The surface this nanobody covers is largely helical: a stretch near the N-terminus of a Flavobacteriales 2-oxoadipate dioxygenase/decarboxylase, together with neighbouring loops and a little strand.

The target sequence is: MKIDVLLNHMWETYTSLNPHIKEVLDLIESKESSKIINDHIALRTFNHKKVNKNKLAEFFINSGYNFVEDLHFEQKKLDASYYVHPNNKLPRIFISELRIQDFSNEFQNKINGILAGIDETKFNNPLFLTNGTPWEKISYLDYKKVQEESDYAAWVLSHGYVANHFTVSVTDCTFFKNLEQINLFLKQNGFEINSSGGEIKGSSKVGLEQSSIMAKNILVRFSDGDFEIPGCYYEFAYRYNGFNGFITNSANHIFESTNEKKV

The starting nanobody is: QVQLVESGGGLVQAGGTLKLSCAASGSSISIYSMAWYRQAPGKQRELVASILATGRINYADSVKGRFTISKDNAENTLYLRMNSLKPEDTAVYYCKAYRYINYHEVPYWGQGTQVTVSS

The two are predicted to dock like this:
Amino acid sequence: MKIDVLLNHMWETYTSLNPHIKEVLDLIESKESSKIINDHIALRTFNHKKVNKNKLAEFFINSGYNFVEDLHFEQKKLDASYYVHPNNKLPRIFISELRIQDFSNEFQNKINGILAGIDETKFNNPLFLTNGTPWEKISYLDYKKVQEESDYAAWVLSHGYVANHFTVSVTDCTFFKNLEQINLFLKQNGFEINSSGGEIKGSSKVGLEQSSIMAKNILVRFSDGDFEIPGCYYEFAYRYNGFNGFITNSANHIFESTNEKKV
Amino acid sequence: QVQLVESGGGLVQAGGTLKLSCAASGSSISIYSMAWYRQAPGKQRELVASILATGRINYADSVKGRFTISKDNAENTLYLRMNSLKPEDTAVYYCKAYRYINYHEVPYWGQGTQVTVSS
Repeated sequence: MKIDVLLNHMWETYTSLNPHIKEVLDLIESKESSKIINDHIALRTFNHKKVNKNKLAEFFINSGYNFVEDLHFEQKKLDASYYVHPNNKLPRIFISELRIQDFSNEFQNKINGILAGIDETKFNNPLFLTNGTPWEKISYLDYKKVQEESDYAAWVLSHGYVANHFTVSVTDCTFFKNLEQINLFLKQNGFEINSSGGEIKGSSKVGLEQSSIMAKNILVRFSDGDFEIPGCYYEFAYRYNGFNGFITNSANHIFESTNEKKV
Repeated sequence: QVQLVESGGGLVQAGGTLKLSCAASGSSISIYSMAWYRQAPGKQRELVASILATGRINYADSVKGRFTISKDNAENTLYLRMNSLKPEDTAVYYCKAYRYINYHEVPYWGQGTQVTVSS
């Protein structure tokens, strides 16, 4: 399968579950002279032998993506890697995984029990990245129980493999010059920006700024009924001075630890 | 360039069953997402059911549990099995095939088949 075919299938599944994101793209492109470029796509998994970030990365590596670096998120209990393709019009791929062992024994037993039934031959088809859960549907009761310890885990168990978000490269836009302008435009058109901790995360100093619209709840089928849970995110990014990486809590923590160094 | 021809429409009494077919030519439907839409007189065209190229299926709330969409790649044909038909299901039913190129939909439409449900 060609990489552009896979990326279009990922987009189709993502927007079929989150149709308002397609509206956002159409609005942005109503002002742009050309089609937007995606800065990156974010995928989520567990650090499990069957479905870890390295397993998900295989499809992208076989398509010419190159590993760039590992990232560590101490507080979020995540590890991540990102991958870049020589064609700069293709999005970066950001893959995170939850460190299951950092949670309670009850949590670990629940997650490992659900994942034990995965048929690993499903990874032979690259559409696995768009096919939702490769495990049996969980109950809403189990979703809520897992959510008590990790929103990330609950999200992955209920949605499975679908892009958590696509990100617009505002850097490559011609009408929108920065995130302030695109955020204002979207608000004027009735979309809500995630303002938790401020609308714009990062800075020109660290080389990356990001914002997002609010995720909407979507109806998801569980073994015990249909329930509304948070869907996918849609993000916007602006990059400075050719910075090609990502801002992480561990990166910010490292800077803060160096400045405050108690030892 | 896929071409789509619907068939299987007709007149049926309320509570009845119909099976619509959409025969495709010019390209394999295996690479397309496909859908059934319907349009009653004076109404906007509305989604009835879809099956993505990835296999994911969606139904409009008004037809859930009564209609079944299926895609036969070997016969190059999309189907809609309609059970427990109601007068409000009366419409022209359209077959759609589509795929995404550069994150944008490229659609192809059939000419439609009339379904009439009498009370």

Every structure and outcome here comes from a computer model, so each is plausible but untested by experiment. Residues are numbered sequentially along each chain, without an antibody numbering scheme. All mutations are in the nanobody, and each design is built on and compared with the baseline, the best design so far.

## Asparagine at 52

What happens if p.Leu52Asn puts a polar side chain into CDR2? It is predicted to impair binding severely. Leu52 rests against the target's Glu12, whereas with asparagine the nanobody has no reliable placement. Glutamate has a hydrocarbon stem beneath its charge, which may suit leucine better than an amide. Leucine stays.

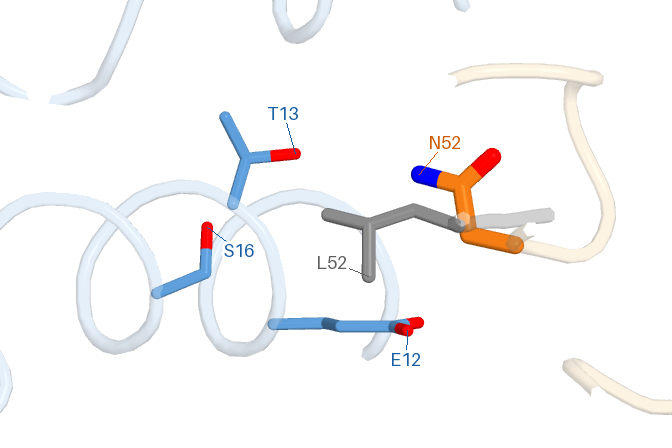
The p.Leu52Asn site is shown with the old side chain gray, the new one orange, and target residues Glu12, Thr13 and Ser16 blue. These views use one predicted model apiece and draw its polar contacts as dashes; some don't hold up in repeat predictions, and the text doesn't count them.

## Lysine at 33

How does a positive charge fare in CDR1, through p.Ser33Lys? The mutation is predicted to impair binding greatly and is dropped. Ser33 hydrogen-bonds to the target's Glu12. Lysine might seem a natural partner for that acid, yet no convincing complex forms, perhaps because it is too long for the space serine occupies.

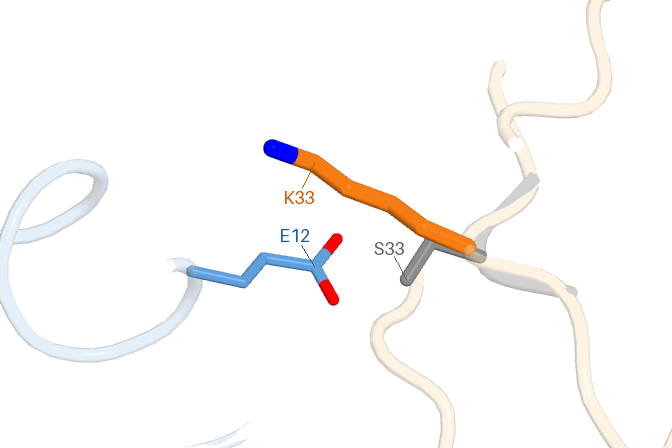
Laid onto the baseline's pose, p.Ser33Lys appears beside the target's Glu12.

## Arginine at 33, asparagine at 98

What about p.Ser33Arg, together with p.Tyr98Asn in CDR3? This pair is also predicted to impair binding sharply, and the baseline stands. Ser33 bonds to the target's Glu12 and Tyr98 grazes it, but their replacements cannot be placed with confidence. Crowding at 33 would fit both lysine and arginine, although losing the tyrosine may contribute.

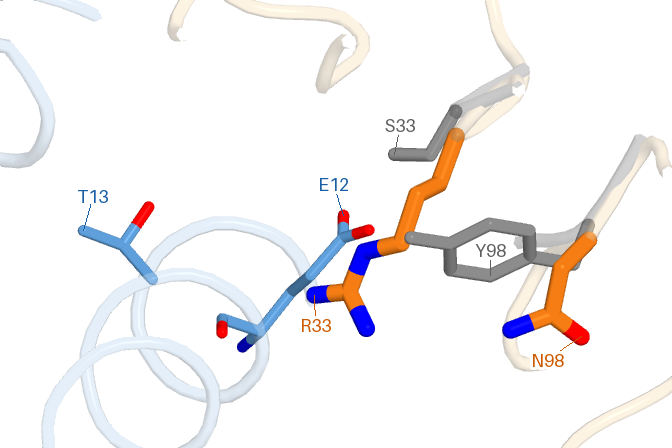
The mutations p.Ser33Arg and p.Tyr98Asn are overlaid on the baseline's pose near target residues Glu12 and Thr13.

## Leucine at 54, glutamate at 100

Where does pairing p.Thr54Leu in CDR2 with p.Tyr100Glu in CDR3 lead? The combination is predicted to impair binding heavily, so neither is kept. In the baseline, Thr54 leans on the target's His9. Tyr100 lies against target residues Asn8, Trp11 and Glu12, hydrogen-bonds to Lys22 and shares a backbone hydrogen bond with Asn8. The new design has no dependable pose. Glutamate plausibly gives up the ring's packing while bringing a like charge near Glu12.

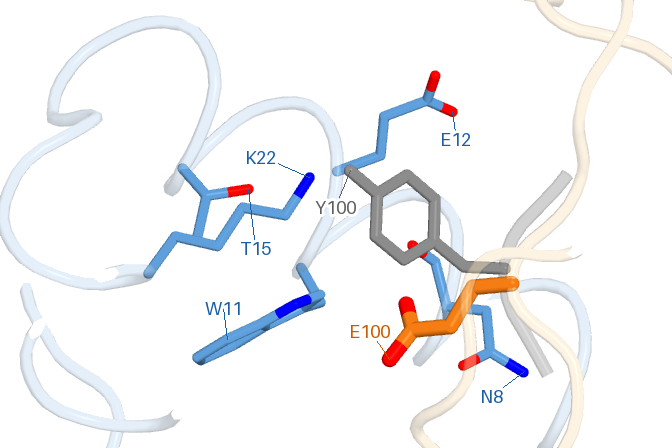
Superimposed on the baseline's pose, p.Tyr100Glu sits among target residues Asn8, Trp11, Glu12, Thr15 and Lys22.

## Leucine at 99

Does it matter if p.Arg99Leu removes a charge from CDR3? It does: the change is predicted to impair binding, though less drastically than the earlier ones. Arg99 has no consistent contact with the target, yet with leucine the docking becomes uncertain. The contacts do not explain this, and arginine remains.

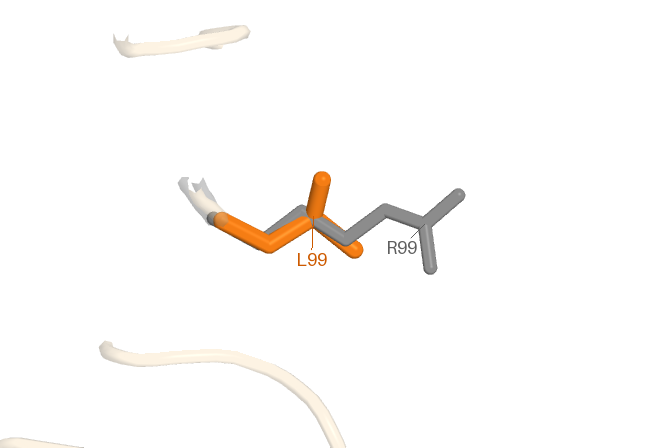
The p.Arg99Leu site is shown, with no target residue near enough to draw.

## Leucine at 54, lysine at 100

And if p.Thr54Leu comes with p.Tyr100Lys? Again the design is predicted to impair binding severely and is set aside. No trustworthy arrangement replaces Thr54's contact with the target's His9 or Tyr100's contacts along the helix. Since both charges fare badly, loss of the aromatic ring is a more economical explanation than repulsion alone. Both designs also carry Leu54, however, so the blame cannot be assigned.

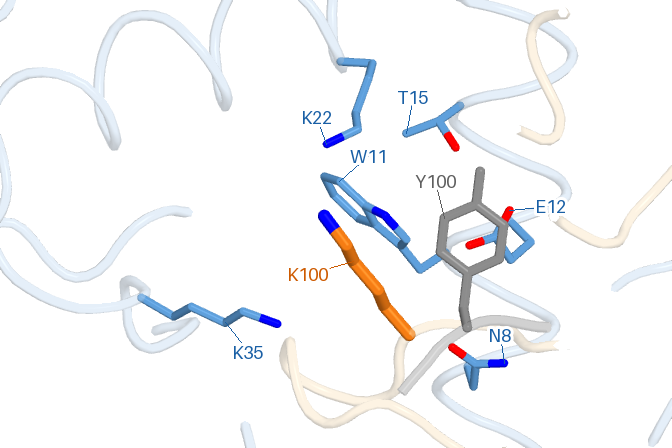
Target residues Asn8, Trp11, Glu12, Thr15, Lys22 and Lys35 are drawn around p.Tyr100Lys.

## Isoleucine at 56, proline at 103

What follows from p.Arg56Ile in CDR2 plus p.Tyr103Pro in CDR3? Together they are predicted to impair binding greatly, leaving the baseline unchanged. Arg56 lies on the target's Thr13 and Leu17. Tyr103 nestles against target residues Leu7, Trp11 and Phe166, with backbone hydrogen bonds to Asn8 and Trp11. Proline lacks both an aromatic ring and a backbone NH, which could explain why no clear pose emerges, though isoleucine may share responsibility.

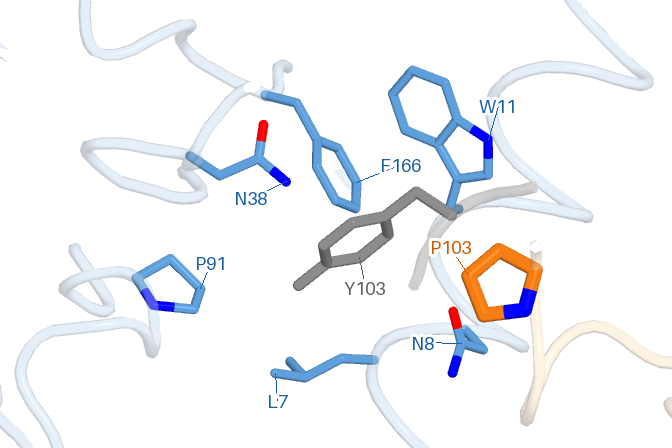
On the baseline's pose, p.Tyr103Pro is shown with target residues including Leu7, Asn8, Trp11 and Phe166.

## Valine at 54, methionine at 56

How do p.Thr54Val and p.Arg56Met fare together in CDR2? They are predicted to improve binding, and this design becomes the baseline. Valine, shaped like threonine but with a methyl for its hydroxyl, keeps the contact with the target's His9 and adds one with Leu127. Methionine covers the target's Thr13 and Leu17 as arginine does, without the charge. This patch seems to suit nonpolar side chains of the right shape, though neither mutation can be credited alone.

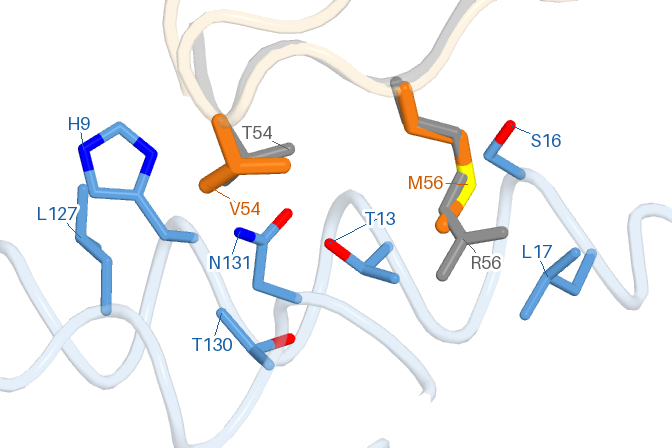
The mutations p.Thr54Val and p.Arg56Met appear with target residues including His9, Thr13, Leu17 and Leu127.

## Phenylalanine at 104

What does exchanging rings in CDR3, with p.His104Phe, do? It is predicted to impair binding, so histidine stays. Both rings rest against the target's Lys35, but only histidine hydrogen-bonds to the target's Glu29. Phenylalanine has no side-chain donor, and the missing bond is the likely cost.

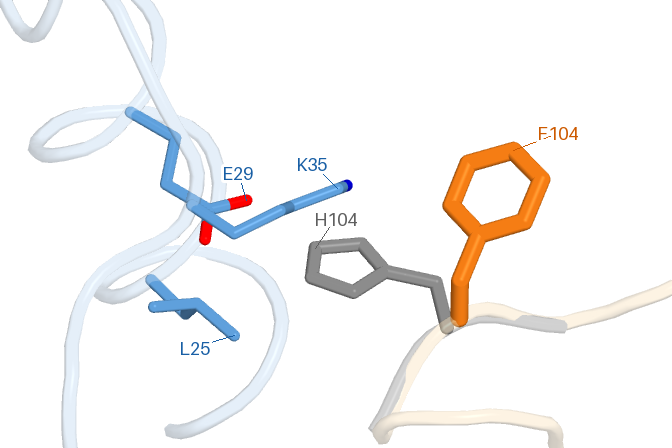
Target residues Leu25, Glu29 and Lys35 are shown beside p.His104Phe.

## Glutamate at 52

How does the design respond to an acid in CDR2, p.Leu52Glu? This mutation is predicted to impair binding sharply and is discarded. Leucine's packing against the target's Glu12 gives way to an unresolved pose. Two neighbouring carboxylates may repel, and the asparagine result suggests that losing nonpolar surface is costly in itself.

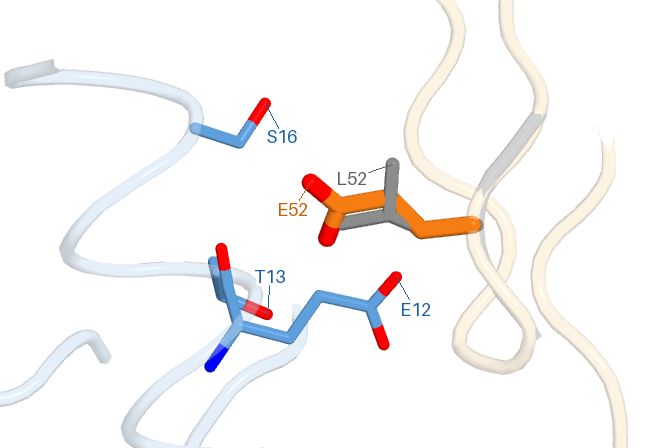
Overlaid on the baseline's pose, p.Leu52Glu lies near target residues Glu12, Thr13 and Ser16.

## Phenylalanine at 100, tryptophan at 101

What of two adjacent CDR3 mutations, p.Tyr100Phe and p.Ile101Trp? The pair is predicted to impair binding heavily, and neither is carried forward. Phenylalanine keeps Tyr100's ring but lacks the hydroxyl that bonds to the target's Lys22. Tryptophan adds bulk where Ile101 only brushes the target's Asn8. Either change might be why the nanobody no longer settles in a clear position.

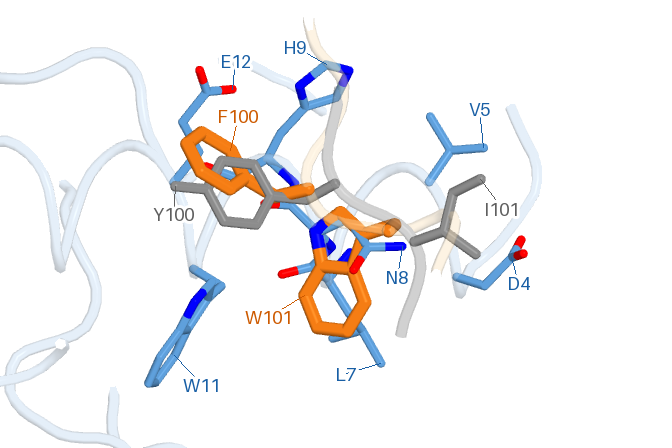
The mutations p.Tyr100Phe and p.Ile101Trp are laid onto the baseline's pose with target residues including Asn8, His9, Trp11 and Glu12.

## Asparagine at 52 in a new setting

With Val54 and Met56 now nearby, what does p.Leu52Asn do? It is still predicted to impair binding severely, and Leu52 is retained. Asparagine scarcely reaches the target's Glu12, against which leucine packs, and the nanobody's Met56 loses its contacts with target residues Thr13 and Leu17. Leucine may therefore help seat the rest of CDR2.

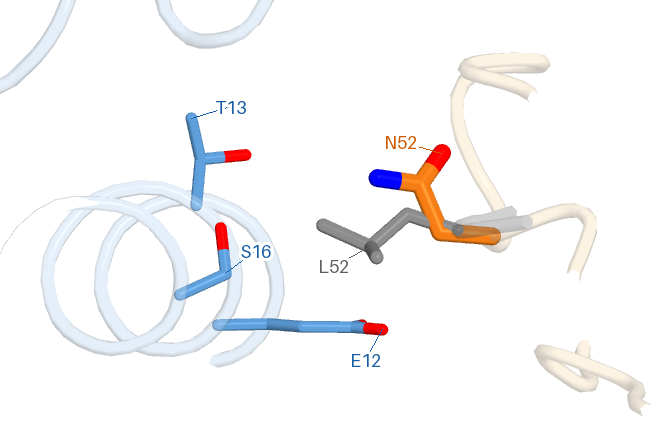
Here p.Leu52Asn is drawn with the target's Glu12, Thr13 and Ser16.

## Methionine at 58, lysine at 99

What comes of p.Asn58Met in CDR2 alongside p.Arg99Lys in CDR3? This design is predicted to improve binding, and both mutations enter the baseline. Asn58's hydrogen bond to the target's Ser16 is replaced by methionine packing on the same residue, so that bond appears dispensable. Lys99, like arginine, makes no lasting target contact, but it preserves the charge that leucine removes. The new packing may account for the gain, though the two effects are not separated.

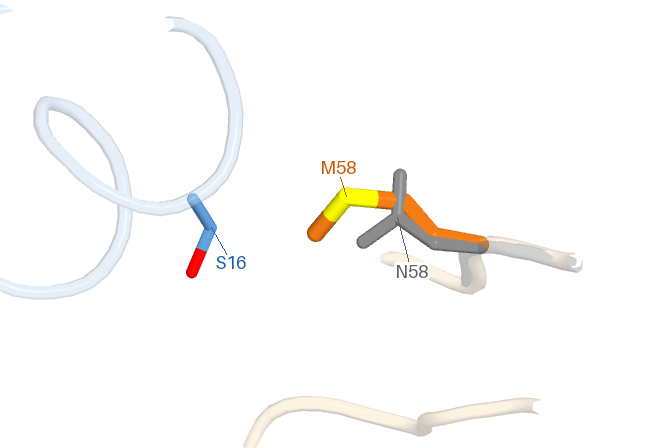
The target's Ser16 is shown next to p.Asn58Met.

## Arginine at 53, asparagine at 104

Which way do p.Ala53Arg in CDR2 and p.His104Asn in CDR3 move the design? They are predicted to impair binding greatly, and both are dropped. Ala53 just skims the target's His9, while His104 engages the target's Glu29 and Lys35. With the new pose uncertain, we can only infer that arginine may be too bulky, or asparagine too short to stand in for histidine.

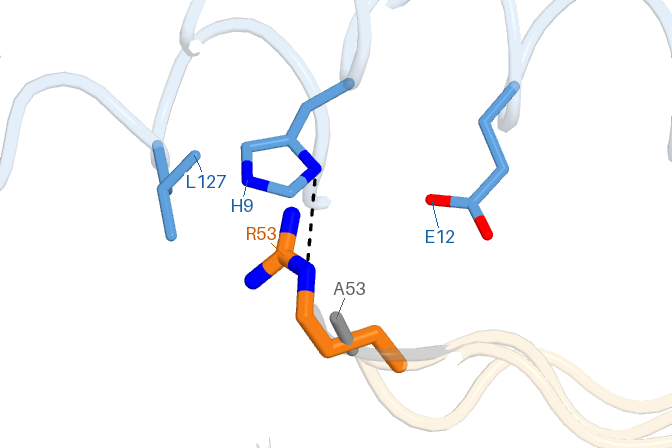
The p.Ala53Arg site appears with target residues His9, Glu12 and Leu127.

## Proline at 52, aspartate at 105

What should we expect from p.Leu52Pro in CDR2 with p.Glu105Asp in CDR3? The two are predicted to impair binding sharply, so the baseline holds. In that baseline Leu52 packs against the target's Glu12, and Glu105 only lightly meets the target's Lys22, its salt-bridge partner at the start. The variant yields no reliable complex. Proline may distort CDR2 as well as removing leucine's packing, but the shorter acid could also matter.

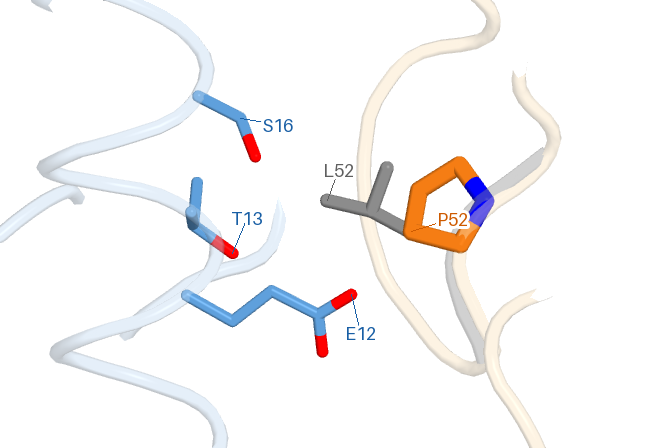
Placed on the baseline's pose, p.Leu52Pro is shown with target residues Glu12, Thr13 and Ser16.

## Phenylalanine at 58

What happens when p.Met58Phe brings a ring into CDR2? The mutation is predicted to improve binding and is kept. Phenylalanine retains methionine's contact with the target's Ser16 and also reaches Leu17. Meanwhile, the nanobody's Met56 leaves Leu17 and packs against the target's Asn131. The broad ring seems to cover the leucine, freeing its neighbour to extend the interface.

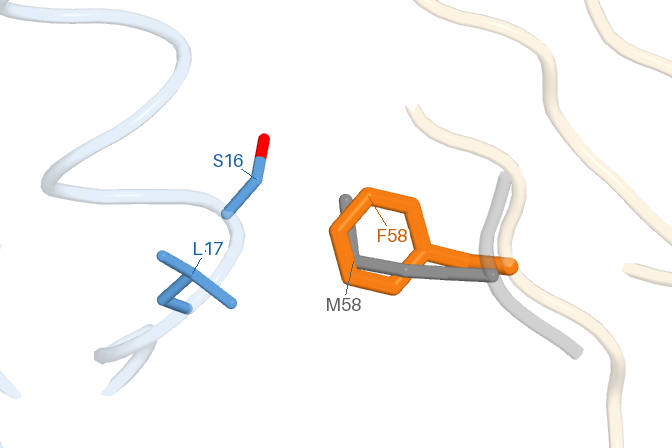
Target residues Ser16 and Leu17 are drawn beside p.Met58Phe.

## What this target wants

The best design overall carries p.Thr54Val, p.Arg56Met, p.Asn58Phe and p.Arg99Lys, which together are predicted to improve binding greatly over the start.

Its sequence is: QVQLVESGGGLVQAGGTLKLSCAASGSSISIYSMAWYRQAPGKQRELVASILAVGMIFYADSVKGRFTISKDNAENTLYLRMNSLKPEDTAVYYCKAYKYINYHEVPYWGQGTQVTVSS

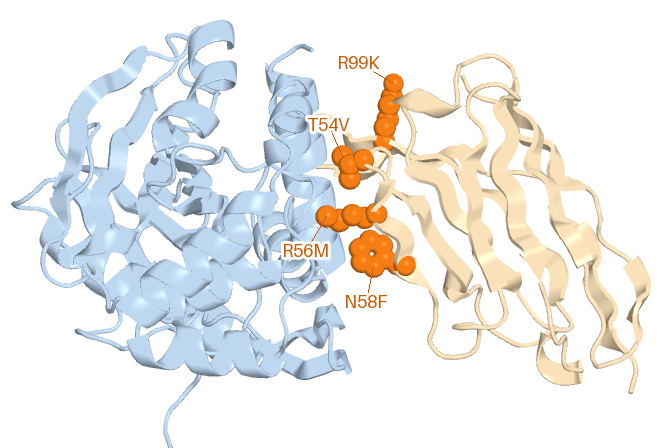
The whole final complex shows the target in pale blue and the nanobody in pale orange, with side chains that differ from the start as orange spheres.

The predictions favor keeping CDR3's contacts with the target's N-terminal helix. Tyr100 and Tyr103 lay their rings against the target's Trp11 and its neighbours and, with Asn102, make backbone hydrogen bonds to the target's Asn8. His104 supplies a polar ring for the target's Glu29, and Glu105 forms a salt bridge with the target's Lys22 in the final model. Around the target's Glu12, the preferred partners are a small hydrogen-bonding serine at 33 and a nonpolar leucine at 52.

Further along CDR2, the predictions favor nonpolar packing: compact Val54 against the target's His9 and Leu127, flexible Met56 against its Thr13 and Asn131, and aromatic Phe58 against its Ser16 and Leu17. They disfavor long basic side chains at 33, polar ones at 52, phenylalanine at 104 and leucine in place of a basic residue at 99. Replacing Tyr100, or putting proline at 52 or 103, also looks best avoided, although that evidence comes only from paired mutations.